# Reading the interface between a minibinder and a nucleotidyl transferase domain

The target is a nucleotidyl transferase domain-containing protein from Candidatus Wolfebacteria, and the starting design is a helical minibinder of 91 residues. Every structure and binding outcome here is computed, and none is measured.

Target sequence: MQAIILAAGEGIRLKPLTDTIPKCLIKVGKKTILEHTLSELPQSIKEVIIVVGHLKGQIKKQIGNHFANRNIRYVEQTERLGTGHALFTTKNIIGDEKFVVLMGDNVYTKRDIESCLSQNLALLAKEVEAPERFGVLKIENGSLVDVIESPKLTAGSLVNCGLYVLDKRIFNYSPVAINQEEYGLPQTIVKMSARYPVKIVKATFWIPINTIQDVKSADKYLKKLYS

Starting design: NDEERRKEAEQFIDALIEIMASKGKEEAEEEIYLQLFYFLQNYGDDPDEVDEIAEEMLELLEASGDPNFDDIKEAIEKAAEEAKKELEEEQ

The two are predicted to dock like this:
């Protein structure tokens, strides 16, 4: 089974740090964010495809072609066209099995990855206090109906954690434009979900890393875990 | 190489000066400290490298003539001490 890690972003909100350090290689605790994610993958994941762009040389040097008993392949996203485009760069090297997609700048746990992999198609979600920074999920009968970006909603909304279990059917859908420059993966999954149910799985833990305070939060969590 | 590292440190310090100037001390203080700490932590495979980078940053900051020198200097020194402490505890 394959995993795809999307790691091509520049980390603009973490500048100046991310001008010289890829966001996914920021050390939190004893490991980089990316190394933590690779260590949390279930044993059933034998091959990992890392979609790279900004500072790709450092990512290849740090991780190599083998990590945590898994083969690592790299695909370059040469244009900053969003997460939908990033996944589609992998179309020709993904096999016939379902696969997991993860953001290279988020902290996930093995438990939540396994819970998603117990479904045929899945999206990881979490209740958050400040949902306006995230894609808020519309859900019917435990399945995805829509994703609403930057909504004015109350605390406790379920938001998209950026972890998905998909199969090759996603590539039958044209990536959805979310602005003049980017194509969104969640919005493309919504198109598929009209025909093929995508189950919502509730996360037990999730830290998205967008700001320097998010880095501090991830660091604190991982230090406690390894202590 | 040393030339590339020095250029990166200069760009980093210039960016922190801009953050302090645009947001002011009260708003920028924690951000500047955390930026410095995680930069030094990623750079420092050992405490001597942390000290070398921190000293270079202080020299660049002093040469800039920035009116916030004392506050940014204090942040550099605090971040370097914490980054070295983290490296020593990993042994």
């Amino acid at each position: 089974m394959q995993a795809i890690i999307l790691a091509a972003g520049e980390g603009i909100r973490l500048k100046p740090l991310t001008d010289t350090i890829p966001k996914c290689l920021i050390k939190v605790g004893k490991k980089t964010i990316l190394e933590h994610t690779l260590s949390e993958l279930p044993q059933s994941i034998k091959e990992v495809i890392i979609v790279v762009g900004h500072l790709k040389g450092q990512i290849k040097k740090q991780i190599g072609n083998h990590f945590a008993n898994r083969n690592i392949r790299y695909v370059e996203q040469t244009e900053r066209l969003g997460t939908g485009h990033a996944l589609f760069t992998t179309k020709n090297i993904i096999g016939d099995e379902k696969f997991v997609v993860l953001m290279g700048d988020n902290v996930y746990t093995k438990r939540d990855i396994e819970s998603c992999l117990s479904q045929n198609l899945a999206l990881l979600a979490k209740e958050v206090e400040a949902p306006e920074r995230f894609g808020v999920l519309k859900i019917e009968n435990g399945s995805l109906v829509d994703v609403i970006e930057s909504p004015k909603l109350t605390a406790g909304s379920l938001v998209n954690c950026g972890l998905y279990v998909l199969d090759k059917r996603i590539f039958n859908y044209s990536p959805v434009a979310i602005n003049q420059e980017e194509y969104g993966l969640p919005q493309t999954i919504v198109k598929m979900s009209a025909r093929y149910p995508v189950k919502i799985v509730k996360a037990t833990f999730w830290i998205p890393i967008n700001t320097i305070q998010d880095v501090k939060s991830a660091d604190k969590y991982l230090k406690k875990l390894y202590s | 190489n040393d030339e590339e590292r020095r250029k990166e440190a200069e760009q980093f310090i210039d960016a922190l000066i801009e953050i302090m100037a645009s947001k002011g001390k009260e708003e920028a203080e924690e951000e500047i400290y955390l930026q410095l700490f995680y930069f030094l932590q990623n750079y420092g495979d050992d405490p001597d490298e942390v000290d070398e980078i921190a000293e270079e940053m202080l020299e660049l900051l002093e040469a800039s003539g920035d009116p916030n020198f004392d506050d940014i200097k204090e942040a550099i020194e605090k971040a370097a001490e914490e980054a070295k402490k983290e490296l020593e505890e990993e042994q």

The binder's first helix lies against target Pro16 and Thr20. Its second helix spans two stretches of the target, one from Leu14 to Lys27 and the other from Ile212 to Asp219. Binder Glu30, Asp45 and Glu86 form salt bridges with target Lys216, Lys27 and Lys223, respectively.

All substitutions are in the binder. Each variant is compared with the parent sequence, meaning the best design up to that point.

## The polar edge and the proline patch

Is Gln41 to Arg likely to strengthen binding?

Result: Yes, stronger binding is predicted. Gln41, on the second helix, hydrogen-bonds to the backbone of target Lys27. Arginine keeps that bond and adds a salt bridge to target Asp219, while binder Tyr43 gains contact with target Thr20. The new charge pair probably outweighs any repulsion from nearby target Lys223. Arg41 enters the parent sequence.

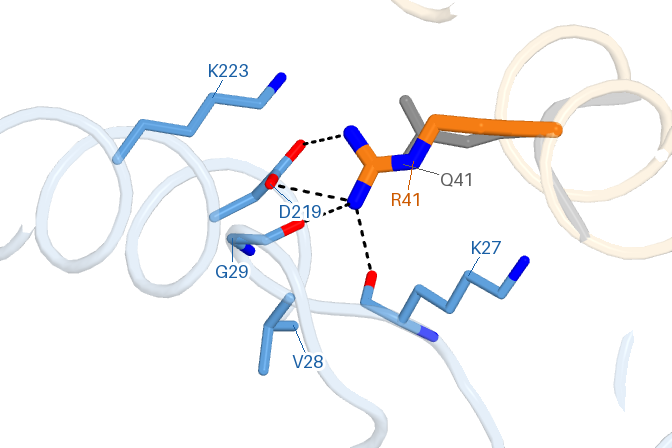
Gln41 to Arg near target Lys27, Asp219 and Lys223, with the old side chain in gray, the new one in orange and target residues in blue. These views use one predicted model apiece and draw its polar contacts as dashes; the text goes by what most predictions agree on, which may be fewer bonds.

Does predicted binding rise after Arg5 to Met together with Phe12 to Leu?

Result: No, it falls. Both positions are on the first helix, where neither arginine nor methionine at 5 holds a steady target contact. Leu12 still rests on target Pro16, but may cover it less well than a flat aromatic ring does. The pair does not separate the two effects, and neither substitution is kept.

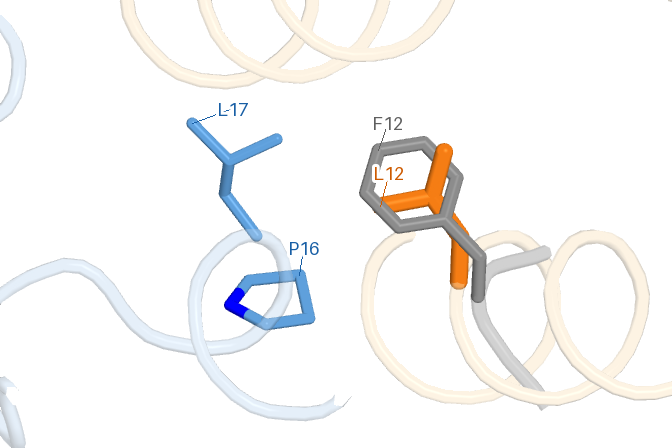
Phe12 to Leu beside target Pro16 and Leu17.

Might the Phe12 to Ser variant be expected to bind more poorly?

Result: Yes, much poorer binding is expected. Serine only grazes target Pro16, and binder Tyr43 loses its contact with target Thr20. This single substitution suggests that position 12 needs a large nonpolar surface to bury the proline ring. Phe12 stays.

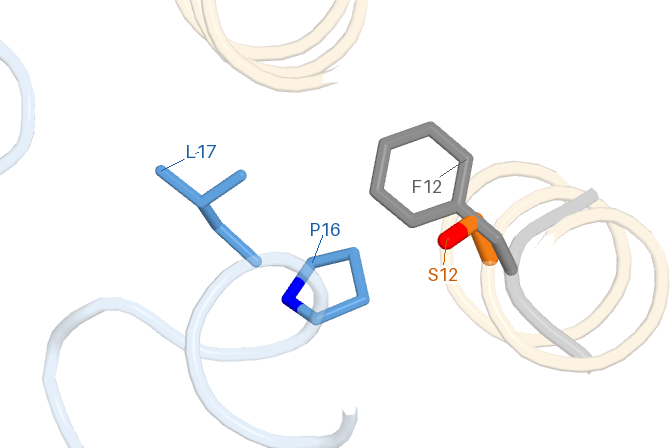
Phe12 to Ser beside target Pro16 and Leu17.

## The fourth helix and the face of the second

Could you tell me whether Glu86 to Asp with Glu90 to Ala improves predicted affinity?

Result: No, predicted affinity is about steady. On the fourth helix, the shorter Asp86 preserves the salt bridge to target Lys223 and no longer sits close to the like charge of target Asp219. Ala90 gives up a marginal contact with target Gly29, and binder Tyr43 loses its contact with target Thr20. These changes appear minor or offsetting, and the parent sequence is unchanged.

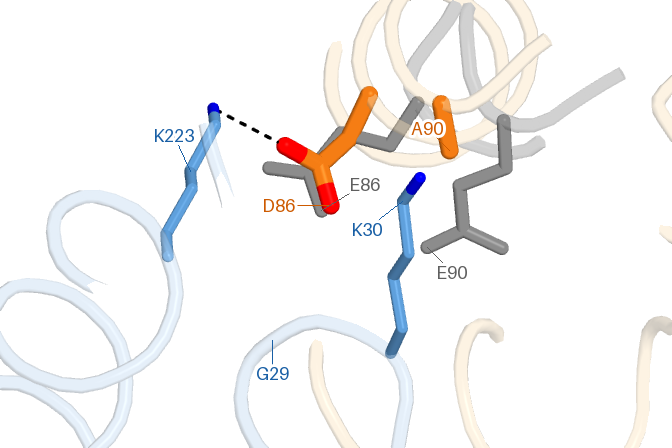
Glu86 to Asp and Glu90 to Ala near target Gly29, Lys30 and Lys223.

What does Asn42 to Val do to predicted affinity?

Result: It lowers it. Asn42, late in the second helix, touches target Ile21 and Lys27 and hydrogen-bonds to the Lys27 backbone. Valine retains only the Ile21 contact. Its side chain cannot form a replacement hydrogen bond, which may explain the loss, despite a new bond between binder Glu30 and target Gln213. The substitution is dropped.

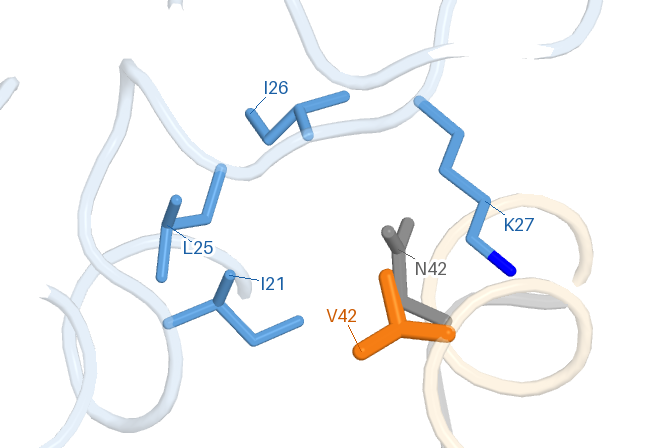
Asn42 to Val among target Ile21, Leu25, Ile26 and Lys27.

What is the predicted effect of Tyr38 to Gln on binding?

Result: Negative. From the middle of the second helix, Tyr38 lies against target Val215, Lys216 and Asp219 and hydrogen-bonds to Asp219. Glutamine touches target Leu17 and Val215 but loses the rest. The site seems to suit a broad ring with a polar tip, so Tyr38 stays.

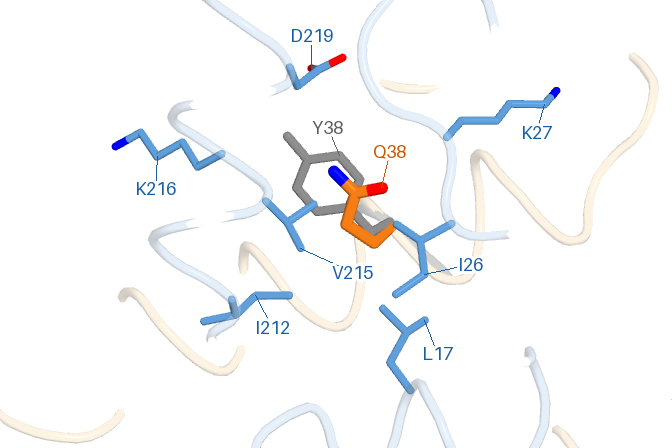
Tyr38 to Gln among target Leu17, Val215, Lys216 and Asp219.

Is Glu30 to Thr likely to strengthen binding?

Result: No, it is predicted to weaken it. Glu30, early in the second helix, forms a salt bridge with target Lys216. Threonine is short and uncharged, and merely brushes target Gln213. Losing the charge pair is the likely cause, and Glu30 is retained.

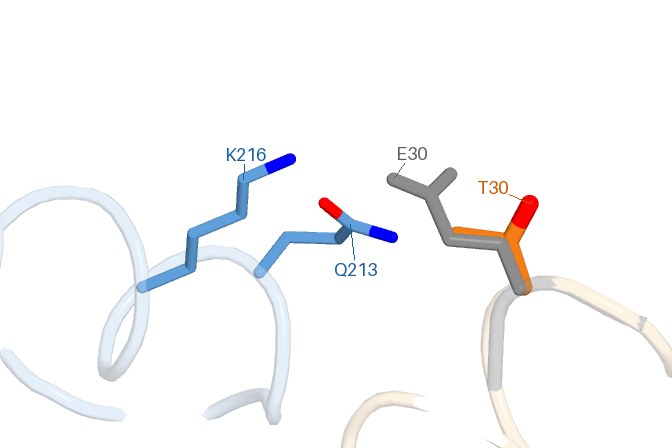
Glu30 to Thr near target Gln213 and Lys216.

## The first helix and its neighbors

Does predicted binding rise after Glu8 to Ala plus Ile32 to Val?

Result: No, it stays about flat. Alanine at position 8 of the first helix touches target Thr20 just as glutamate does, suggesting that this contact needs no charge. Position 32, on the second helix, has no steady target contact with either side chain. Neither substitution is carried forward.

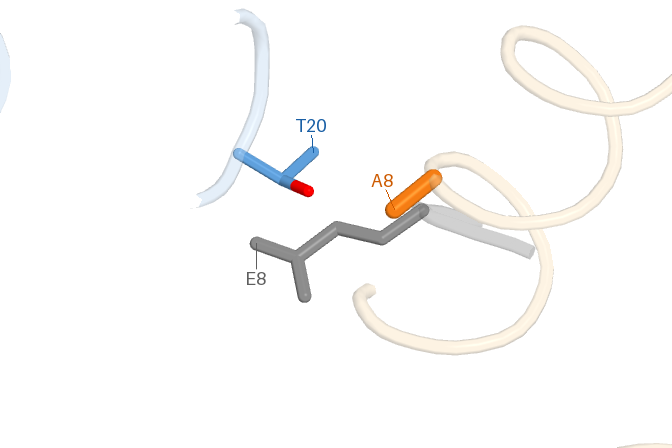
Glu8 to Ala next to target Thr20.

Might the Leu16 to Val variant be expected to bind more poorly?

Result: No, predicted binding is similar. Binder Leu16, on the first helix, touches target Pro16, whereas the shorter valine makes no steady contact. Binder Phe39 also loses its contact with target Leu17. Both contacts appear dispensable in this setting, but the variant offers no gain and Leu16 stays.

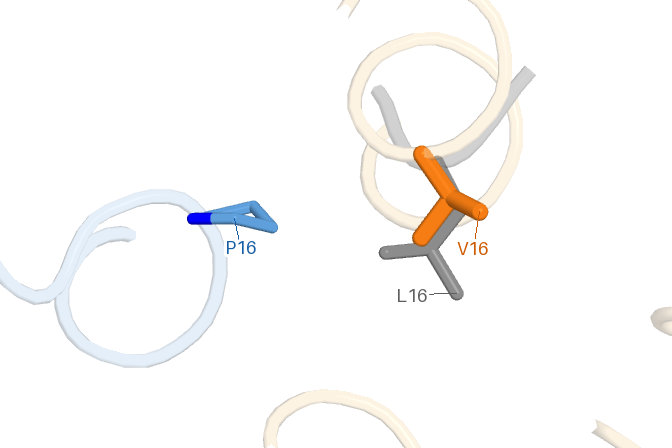
Binder Leu16 to Val next to target Pro16.

Could you tell me whether Ala15 to Gly with Asn42 to Tyr improves predicted affinity?

Result: Yes, predicted affinity improves. Gly15, on the first helix, keeps only a faint contact with target Pro16, where alanine rests against it. Tyr42 still touches target Ile21 and trades the Lys27 contacts for a hydrogen bond to target Gln58.

Elsewhere, binder Gln11, Phe12 and Glu31 gain contacts with target Asp19, Leu17 and Ile212, respectively, while binder Tyr43 loses its nonpolar contact with target Thr20. Tyrosine's reach may help, and glycine may let the helix settle differently, but neither can take the credit alone. Both join Arg41 in the parent sequence.

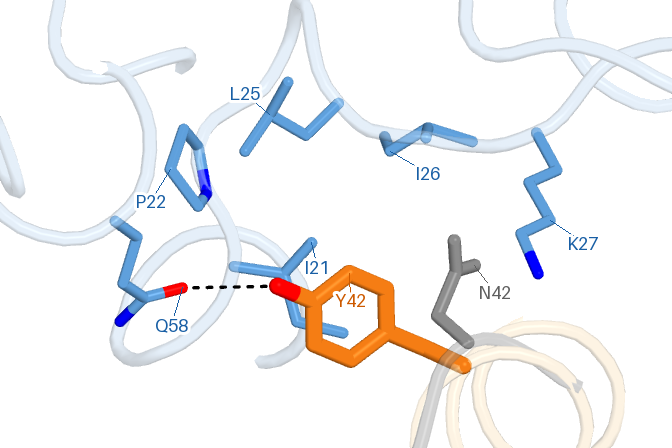
Asn42 to Tyr among target Ile21, Lys27 and Gln58.

## The start of the second helix and the periphery

What do Glu30 to Met and Glu31 to Ile together do to predicted affinity?

Result: They lower it sharply. In the parent sequence, Glu30 pairs with target Lys216 and Glu31 lies against target Ile212. The variant cannot be placed reliably on the target, so its contacts are unknown. Losing the salt bridge plausibly contributes, as with Thr30, but the share due to Ile31 is unresolved. Both glutamates stay.

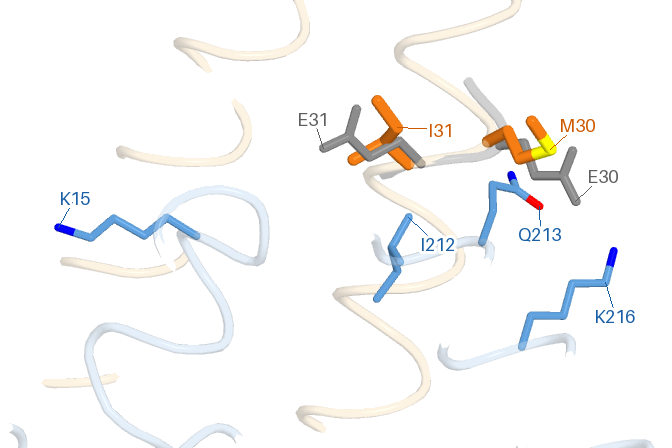
Glu30 to Met and Glu31 to Ile, with the variant laid onto the parent sequence's pose, near target Lys15, Ile212, Gln213 and Lys216.

What is the predicted effect of Asn68 to Tyr on binding?

Result: Neutral. Position 68 lies in a binder loop away from the interface, and neither side chain holds a target contact. The added ring presumably has nothing to engage, and it is not kept.

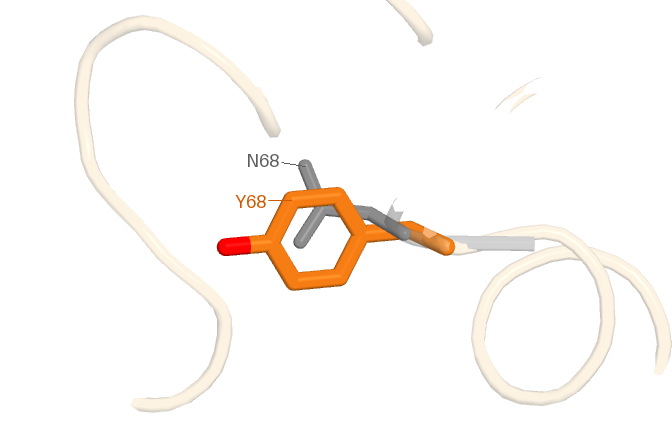
Asn68 to Tyr, with no target residue close enough to be drawn.

Is Glu86 to Tyr likely to strengthen binding?

Result: No, the predicted effect is about neutral. Tyr86 leans on target Lys223 in place of the salt bridge, and binder Glu89 takes over the charge pairing. Binder Arg41 moves its backbone hydrogen bond from target Lys27 to Gly29 and no longer crowds Lys223. Binder Tyr38 gains contact with target Ile26, while binder Gln11 loses target Asp19. These exchanges seem to balance, and Glu86 stays.

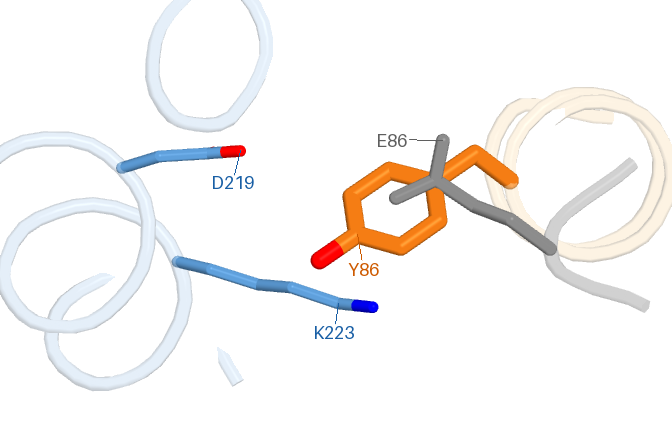
Glu86 to Tyr near target Asp219 and Lys223.

## Around target residues Leu14 to Ile21

Does predicted binding rise after Gly24 to Pro plus Gln35 to His?

Result: No, it stays about flat. Position 24 is in a loop and has no steady target contact either way. Gln35, on the second helix, hydrogen-bonds to the backbone of target Leu14, Lys15 and Leu17 and touches target Pro16 and Ile212. Histidine loses those bonds but fits against Leu14, Pro16 and Ile212, which may compensate. Neither substitution is kept.

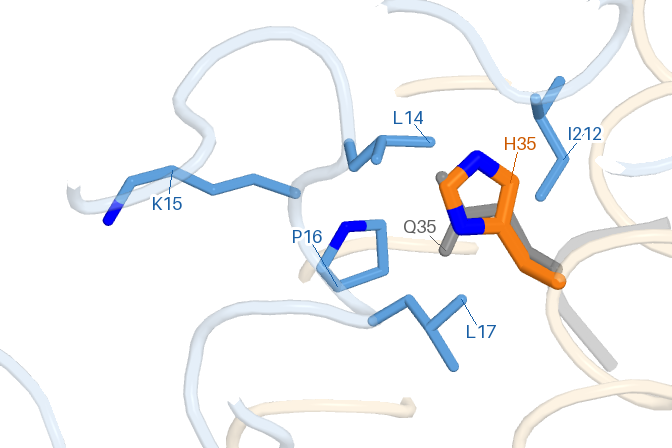
Gln35 to His among target Leu14, Lys15, Pro16, Leu17 and Ile212.

Might the Gln11 to Lys variant be expected to bind more poorly?

Result: No, similar binding is expected. Gln11, on the first helix, touches target Asp19. Lysine could in principle pair with that acid, but in the model it rests on target Thr20 and forms no salt bridge. One modest contact seems to replace another, and Gln11 stays.

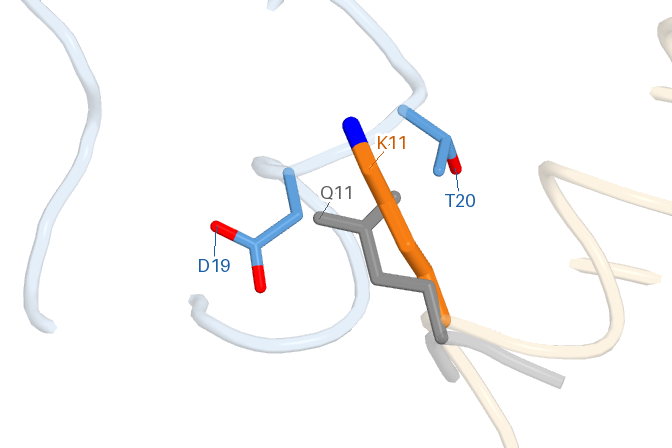
Gln11 to Lys near target Asp19 and Thr20.

Could you tell me whether Gln35 to His with Glu89 to Ala improves predicted affinity?

Result: No, predicted affinity is about steady. His35 again exchanges the backbone hydrogen bonds for a fit against target Leu14, Pro16 and Ile212. Position 89, on the fourth helix, has no steady target contact before or after. The same outcome with a different partner substitution suggests that histidine is tolerated at 35. The parent sequence is unchanged.

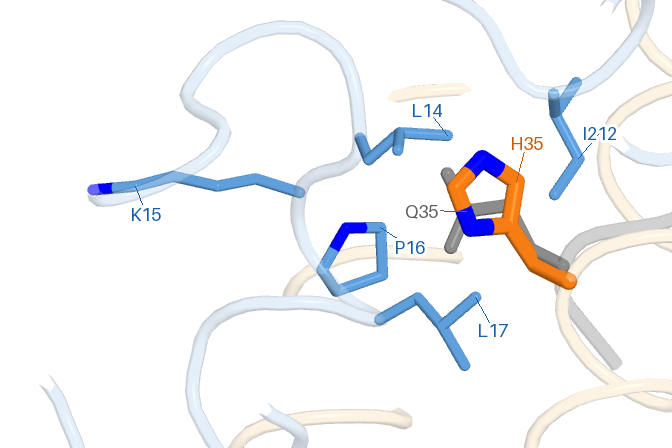
Gln35 to His beside target Leu14 to Leu17 and Ile212.

What do Tyr42 to Arg and Tyr43 to Phe together do to predicted affinity?

Result: They lower it. At the end of the second helix, Arg42 keeps the contact with target Ile21 but loses the hydrogen bond to target Gln58. Tyr43 hydrogen-bonds to the side chain and backbone of target Thr20 and touches Ile21, whereas phenylalanine, lacking the hydroxyl, holds no steady contact.

Binder Glu31 and Tyr38 also lose contacts with target Ile212 and Leu17. New contacts from binder Ile19, Phe39 and Arg41 to target Pro16, Thr20 and Gly29 apparently do not make up the difference. The lost hydrogen bonds are a plausible cause, though the two substitutions cannot be separated. Both tyrosines stay.

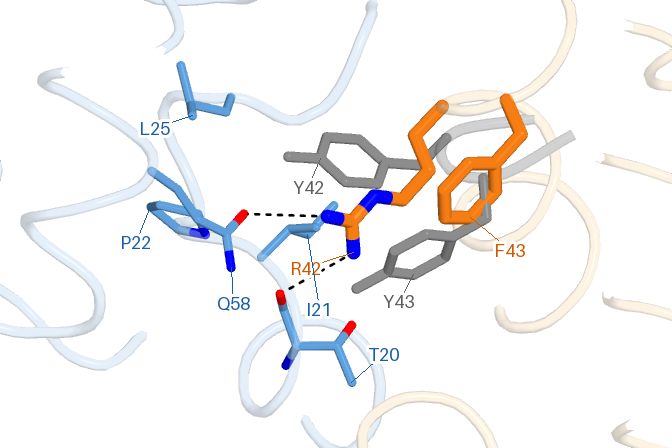
Tyr42 to Arg and Tyr43 to Phe near target Thr20, Ile21 and Gln58.

## What this target wants from a binder

The best design overall carries Ala15 to Gly, Gln41 to Arg and Asn42 to Tyr. It is predicted to bind better than the starting design, and its interface is modelled with confidence.

Final design: NDEERRKEAEQFIDGLIEIMASKGKEEAEEEIYLQLFYFLRYYGDDPDEVDEIAEEMLELLEASGDPNFDDIKEAIEKAAEEAKKELEEEQ

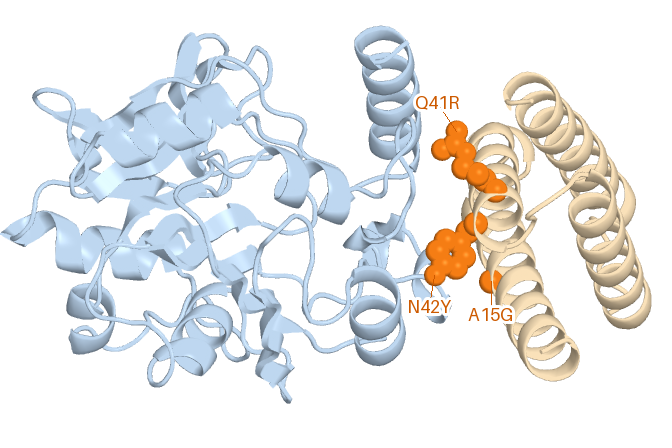
The whole final complex, with the target in pale blue, the binder in pale orange and the side chains that differ from the start as orange spheres.

The predictions favor a large nonpolar side chain at binder position 12, where phenylalanine covers target Pro16 and Leu17. On the second helix they favor an acid at 30 for target Lys216, tyrosine at 38 against target Val215 and Asp219, and arginine at 41 to pair with Asp219. Tyrosines at 42 and 43, hydrogen-bonding to target Gln58 and Thr20, are also favored, although the evidence comes from paired substitutions, as it does for Gly15.

Binder position 35 appears to accept glutamine or histidine, and positions 8, 11, 16, 68 and 86 tolerate the substitutions tried. The predictions argue against a small polar residue at 12, glutamine at 38, valine at 42, and removing the charge at 30, especially alongside isoleucine at 31.